A nanobody against a T9SS sorting domain protein

The target was a T9SS type A sorting domain-containing protein from Chitinophagaceae.

Target sequence: MLDHVLNYPNPFTTRTTFWFDHNRPGQELQVNISIYTVTGKLVKTLRSTIISPGTRSNEVEWNGRDEYGSKIGRGVYIYRLSVRTSDGQQAHKMEKLYIL

Starting nanobody, numbered sequentially along the chain: QVQLVESGGGSVQAGGSLRLSCAASGYTDSILAMGWFRQAPGKEREGVAALIPLVGNTYYADSVKGRFTVSLDNAKNTVYLQMNSLKPEDTALYYCAANVTGLDNALDPGQYDYWGQGTQVTVSA

The two are predicted to dock like this:
Amino acid sequence: MLDHVLNYPNPFTTRTTFWFDHNRPGQELQVNISIYTVTGKLVKTLRSTIISPGTRSNEVEWNGRDEYGSKIGRGVYIYRLSVRTSDGQQAHKMEKLYIL
Amino acid sequence: QVQLVESGGGSVQAGGSLRLSCAASGYTDSILAMGWFRQAPGKEREGVAALIPLVGNTYYADSVKGRFTVSLDNAKNTVYLQMNSLKPEDTALYYCAANVTGLDNALDPGQYDYWGQGTQVTVSA
């Protein structure tokens, strides 16, 4: 259900966009992206409801700021991208991202 | 759901070594951290070692640094605890645990979501 999860640019300095492939064209998708430090601490959750007409989405951006609006430091971070479909199925993937 | 099964416990004389294993199954792609914990009779459960699979970072309680090593075999979804130079005070029931929600202290048992049944380690003087 969920494939080819990445963020671009990666590394990024100011902004990055999350990309993923899916098999639910035209459906409403609940997208959640949780971003963690390498110690496992949650720094940001991005939530979006999208309708993806094709099989690839690129609608969720992140500006490198934590929940308090502070720019977080350069380095490696972990993210979990989760998608919930309108028919109740879920999938997720964990990947690394890099901030310059 | 994540299921965790520990193995490798047993009895050993002080100075000896044991290797514990924790096999994970189910939604293992959701695991952010895996940890080893121990509980001696009459004591609270305490953190021993932890690992962040995606990045390989490890953390150790001061009492085991230099003696214990946590490692991961991604192909088998199995975490190991190599315990060397064992002491009688290491005697405890050892648990494997997994976090899927995020944590700020990898050695805090209260921050872990899934637990194994435990494997007994007994170190005689």
């Amino acid at each position: 259900m969920l494939d080819h999860v990445l963020n671009y640019p990666n590394p990024f300095t100011t902004r990055t966009t999350f990309w993923f492939d899916h098999n639910r064209p035209g459906q409403e998708l609940q997208v959640n992206i949780s971003i963690y430090t390498v110690t496992g601490k949650l720094v940001k959750t991005l939530r979006s409801t999208i309708i993806s007409p094709g099989t690839r989405s690129n609608e969720v951006e992140w500006n490198g700021r934590d929940e308090y609006g502070s720019k977080i430091g350069r380095g490696v971070y972990i993210y979990r991208l989760s998608v919930r479909t309108s028919d109740g199925q879920q999938a997720h993937k964990m990947e690394k991202l890099y901030i310059l | 759901q994540v299921q965790l099964v520990e193995s490798g416990g047993g009895s050993v004389q002080a100075g000896g070594s044991l290797r514990l294993s924790c096999a994970a199954s189910g939604y293992t792609d959701s695991i952010l951290a895996m940890g080893w914990f121990r509980q001696a009779p009459g004591k609270e459960r305490e953190g021993v070692a932890a690992l962040i699979p995606l990045v390989g970072n490890t953390y150790y309680a001061d009492s085991v640094k230099g003696r214990f090593t946590v490692s991961l075999d991604n192909a088998k979804n199995t975490v190991y605890l190599q315990m060397n130079s064992l002491k009688p005070e290491d005697t405890a029931l050892y648990y494997c645990a997994a976090n899927v929600t995020g944590l700020d202290n990898a050695l805090d048992p209260g921050q872990y979501d899934y637990w194994g049944q435990g494997t007994q380690v007994t170190v005689s003087a």

Every structure and outcome here is a prediction from a modelled interface, and none was measured.

1. The model's verdict on L54→A + V55→Q + L103→I was greatly impaired binding. In CDR2, L54 had rested against target I78, M94, E95 and K96, and V55 against V38, I78 and K96. In CDR3, L103 had made backbone hydrogen bonds with target G40 and K41. The mutant could not be placed reliably. Lost hydrophobic contact was a plausible cause, but no substitution could be singled out.

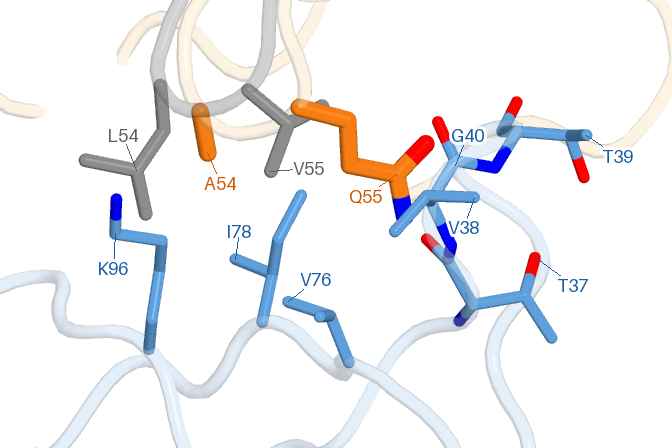
V55→Q and L54→A, laid onto the earlier pose near target V38, I78 and K96, with old side chains gray, new ones orange and target residues blue. Dashes in these pictures mark polar contacts in a single prediction; the text goes by what most predictions agree on, which may be fewer bonds.

2. With L32→M + N57→M + L103→Y, the complex was predicted to be much less stable. CDR1's L32 had nestled against target Y36, G40 and I78, while CDR2's N57 only grazed V38. With these two and L103 changed together, no dependable arrangement emerged, and the blame could not be divided.

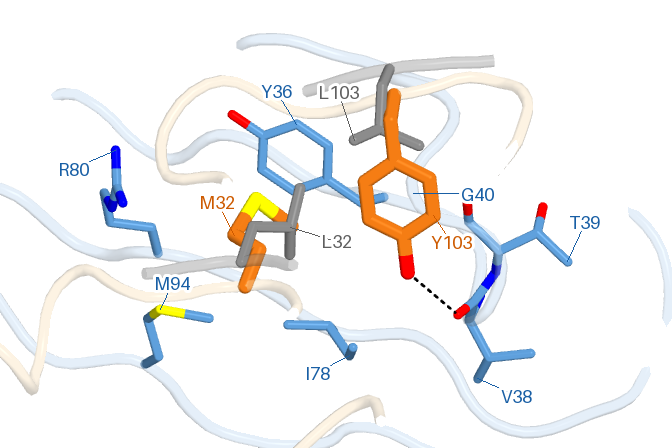
L32→M and L103→Y, with target Y36, G40, I78 and R80.

3. For predicted binding, T101→R was neutral. Threonine and arginine alike only brushed target Y36, suggesting that this CDR3 side chain contributed little. The starting design remained the incumbent.

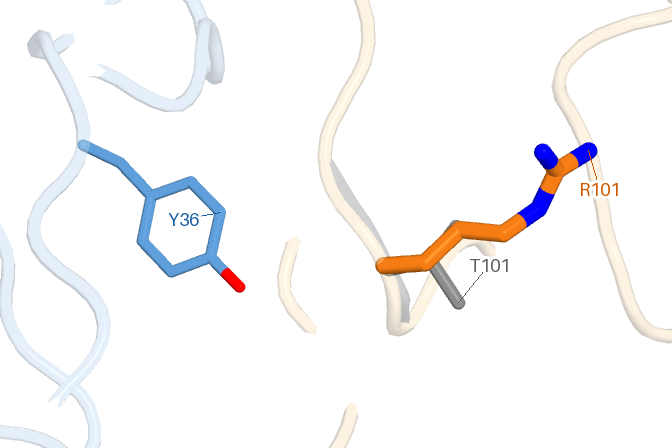
T101→R, with target Y36.

4. L54→Y + T101→E + G110→D was a predicted regression from the incumbent, and its placement was uncertain. Tyrosine may have been too bulky for leucine's spot by target I78 and M94. However, CDR3 also gained two negative charges, one where G110 had made no lasting contact, so the cause stayed open.

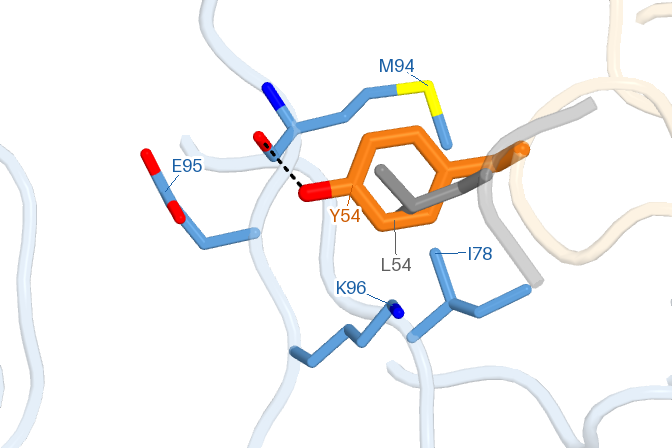
L54→Y, with target I78, M94, E95 and K96.

5. Predicted binding with I52→L + V100→I + G102→M worsened sharply. CDR2's I52 had lightly touched target V38, T39 and I78. In CDR3, V100's backbone had hydrogen-bonded to target R80, and G102 had skimmed Y36 and G40. Two of the substitutions were conservative, yet the model found no convincing fit.

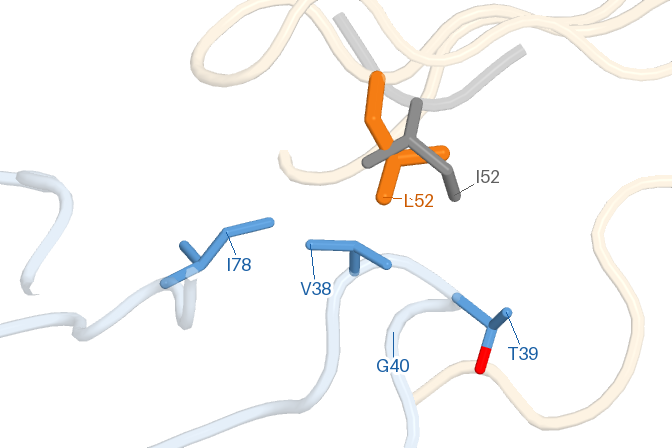
I52→L, with target V38, T39, G40 and I78.

6. The computed outcome of G102→V alone was a large loss of binding, with no trustworthy pose. Glycine takes little room and permits unusual backbone angles. Either property might have helped its neighbour L103 reach the backbone of target G40 and K41.

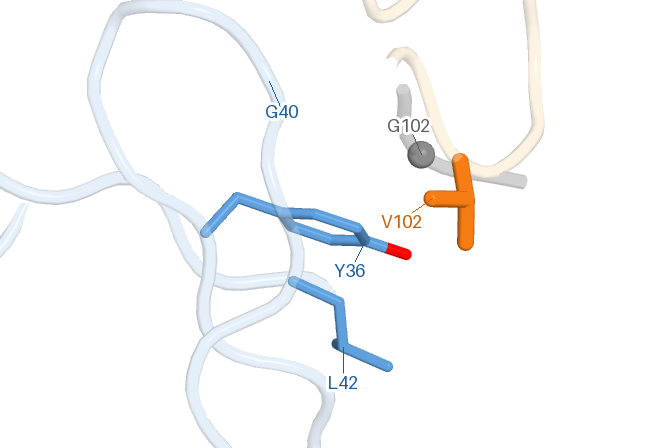
G102→V, with target Y36, G40 and L42.

7. For V55→Y, the model returned severely impaired binding and no settled position on the target. Valine had fitted among target V38, I78 and K96, and an aromatic ring was probably too large for that space.

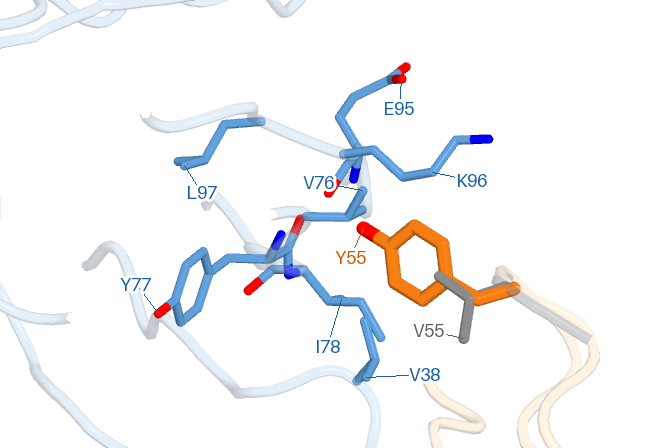
V55→Y, laid onto the earlier pose near target V38, I78 and K96.

8. Given D29→L, the complex was expected to be less stable. This CDR1 aspartate had made only glancing contact with target H92 and M94, and the leucine mutant could not be positioned with confidence. Such faint contacts did not explain the loss.

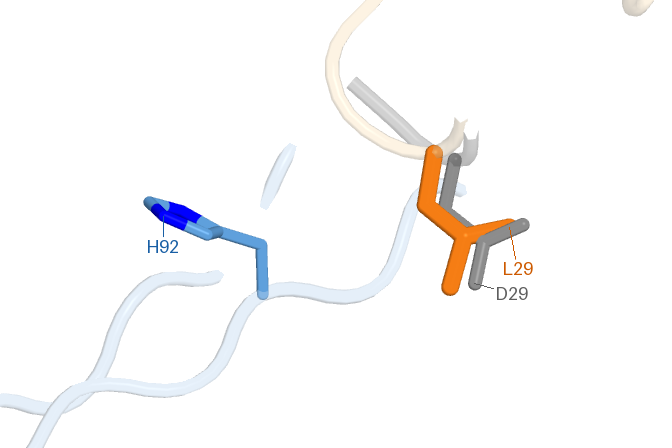
D29→L, with target H92.

9. As far as modelled binding went, T101→L was neutral. Leucine grazed target Y36 just as threonine and arginine had, so polar, charged and hydrophobic side chains all seemed acceptable here.

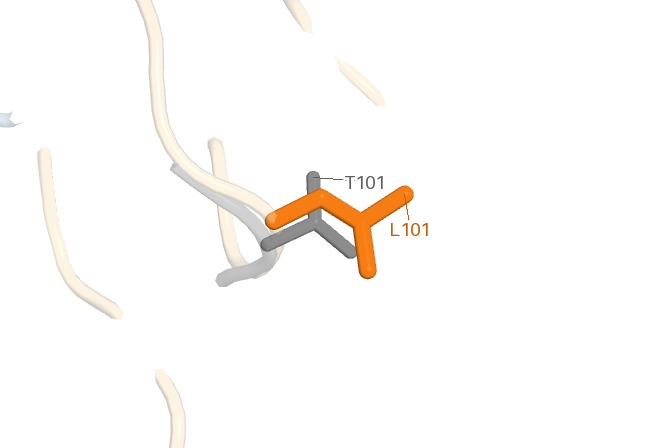
T101→L, with no target residue near enough to be drawn.

10. I52→S was predicted to fall far behind the incumbent, and it yielded no reliable pose. Isoleucine's contacts with target V38, T39 and I78 had been light, but serine removed both bulk and the branch at the beta carbon. That shape may have supported CDR2 against the target.

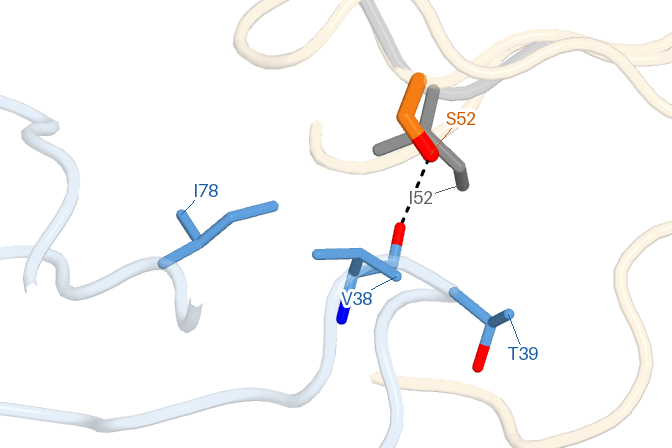
I52→S, with target V38, T39 and I78.

11. Modelled binding with D29→L + L32→Y + V55→L deteriorated badly, leaving the pose in doubt. D29→L had already been unfavorable alone. The other two substitutions enlarged side chains that met target I78, so crowding may have added to the damage.

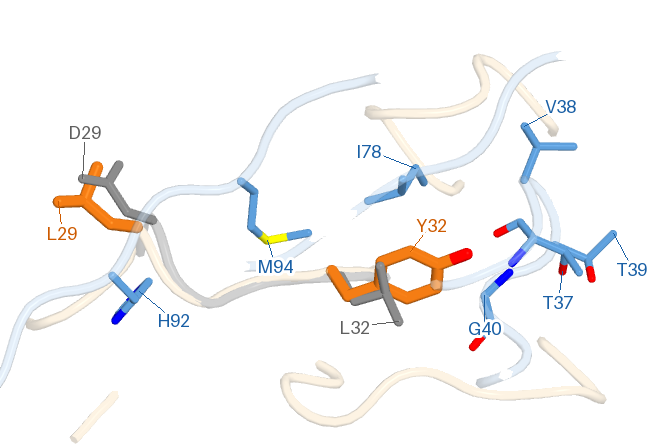
L32→Y and D29→L, laid onto the earlier pose near target G40, I78, H92 and M94.

12. The predicted outcome of Y59→Q was a large gain in binding. The CDR2 tyrosine had leaned on target T39. Glutamine touched it only lightly, while the binder's I52 now pressed against it. Removing the ring perhaps let CDR2 settle more comfortably on this target loop. The mutant became the incumbent.

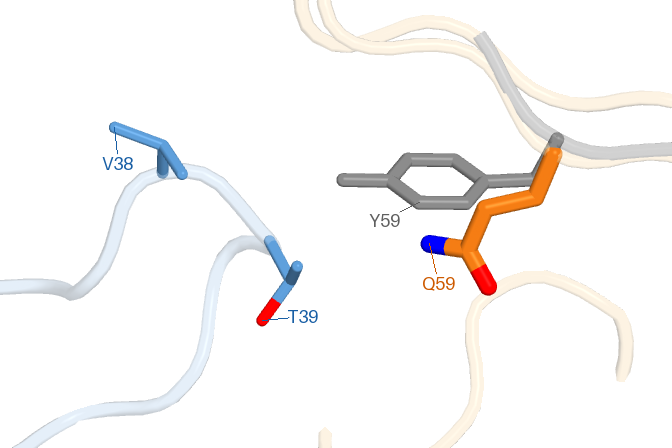
Y59→Q, with target V38 and T39.

13. The model reported essentially unaltered binding for L54→I. Isoleucine kept leucine's contacts with target I78, M94, E95 and K96, suggesting that hydrophobic bulk of this size mattered more than its branching. The incumbent kept L54.

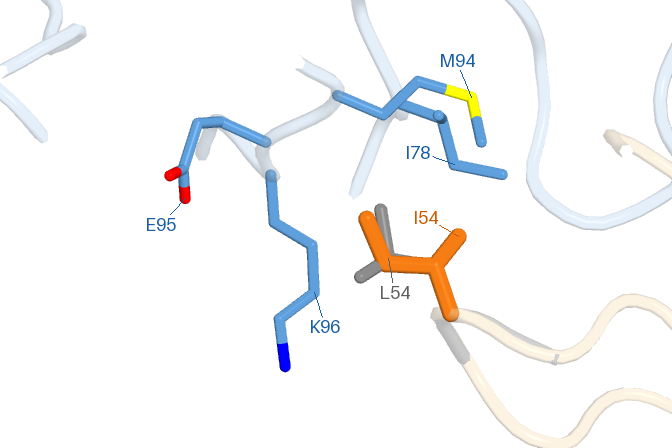
L54→I, with target I78, M94, E95 and K96.

14. Once the binder acquired Y27→T + I52→T + T101→R, the complex was predicted to be more stable. T52 kept the contact with target T39, lay against V38 and hydrogen-bonded to V38's backbone. The binder's D29 also gained a backbone hydrogen bond to target H92. CDR1 position 27 had no persistent contact before or after, and R101 merely brushed target Y36. Threonine offers a hydroxyl while keeping the beta branch that serine lacks, making T52 a plausible contributor, though it was never tested alone. All three substitutions passed into the new incumbent.

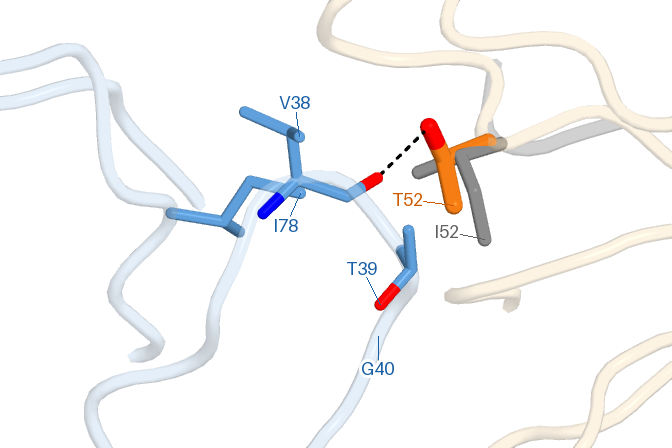
I52→T, with target V38, T39, G40 and I78.

15. In terms of predicted binding, V100→S was neutral. The hydrogen bond to target R80 survived, as befits a bond made by the binder's backbone. The incumbent retained valine.

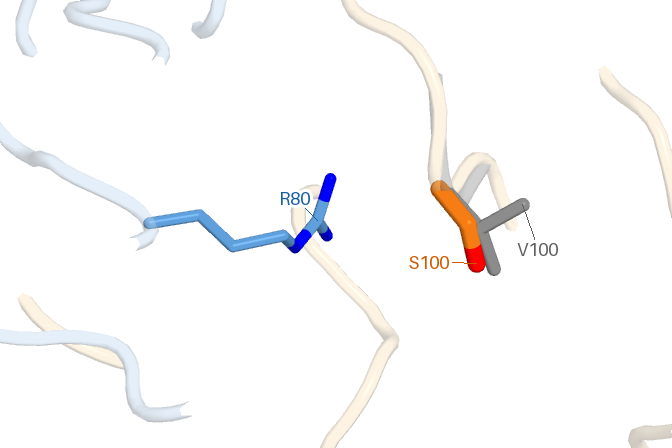
V100→S, with target R80.

16. G102→P was a computed step back from the incumbent. Proline made firmer contact with target Y36 and reached L42, but the binder's L103 no longer rested on target G40. As with valine, replacing glycine seemed to disturb CDR3, and the added contact did not compensate.

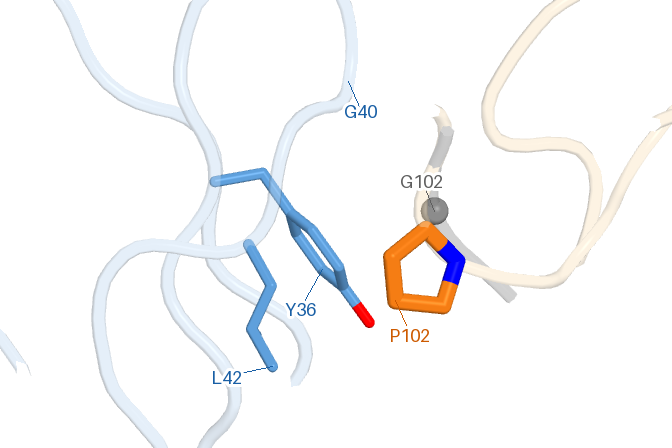
G102→P, with target Y36, G40 and L42.

17. Predicted binding with A33→V improved. The CDR1 alanine had made no consistent contact, whereas valine just reached target T39 and G40, although the binder's T52 lost its close contact with T39. The added methyl groups may have filled a small gap, but these light contacts only partly explained the gain. This mutant became the incumbent.

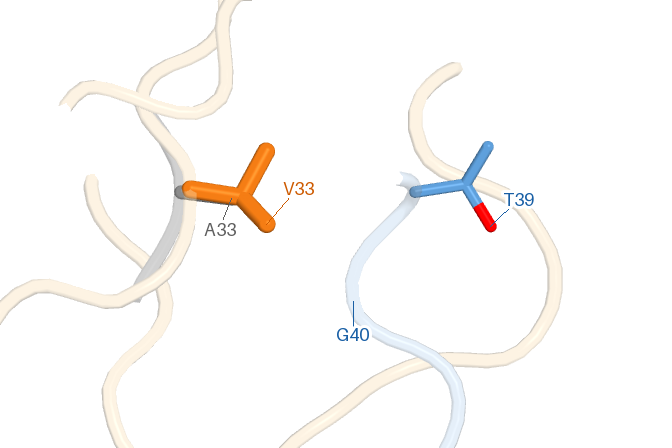
A33→V, with target T39 and G40.

The best design overall carried Y27→T + A33→V + I52→T + Y59→Q + T101→R. It was predicted to bind far better than the starting nanobody, and its interface was modelled with confidence.

Final sequence: QVQLVESGGGSVQAGGSLRLSCAASGTTDSILVMGWFRQAPGKEREGVAALTPLVGNTQYADSVKGRFTVSLDNAKNTVYLQMNSLKPEDTALYYCAANVRGLDNALDPGQYDYWGQGTQVTVSA

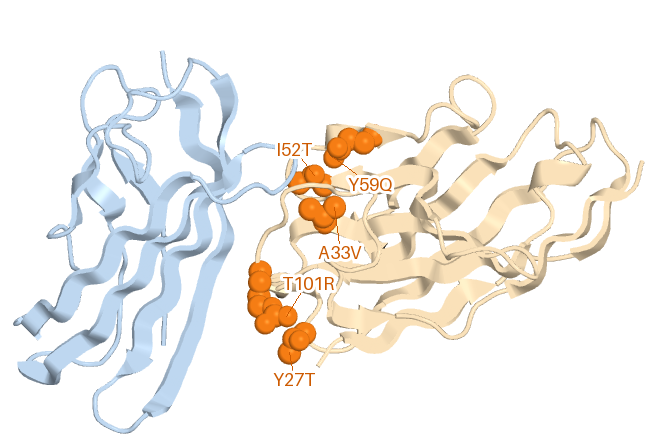
The final complex, with the target pale blue, the binder pale orange and side chains that differ from the start as orange spheres.

What did this target want? On its strands, the predictions favored modest aliphatic side chains around I78, supplied by the binder's L32, V55 and either leucine or isoleucine at 54. The binder's backbone provided most of the hydrogen bonds: D29 to target H92, S30 and V100 to R80, and L103 to G40 and K41.

At the target loop from V38 to K41, the predictions favored glutamine over tyrosine at binder position 59, valine over alanine at 33, and a beta-branched residue at 52, where threonine could bond to the target's backbone. The binder's N57 and Q59 ended up resting on target V38 and T39, respectively. Binder position 101 tolerated varied side chains, and 100 accepted serine.

The predictions argued against tyrosine at binder position 55, serine at 52, leucine at 29 and replacing G102. Aromatic residues at 32, 54 and 103 also fared poorly, but only alongside other substitutions, so that warning was less certain.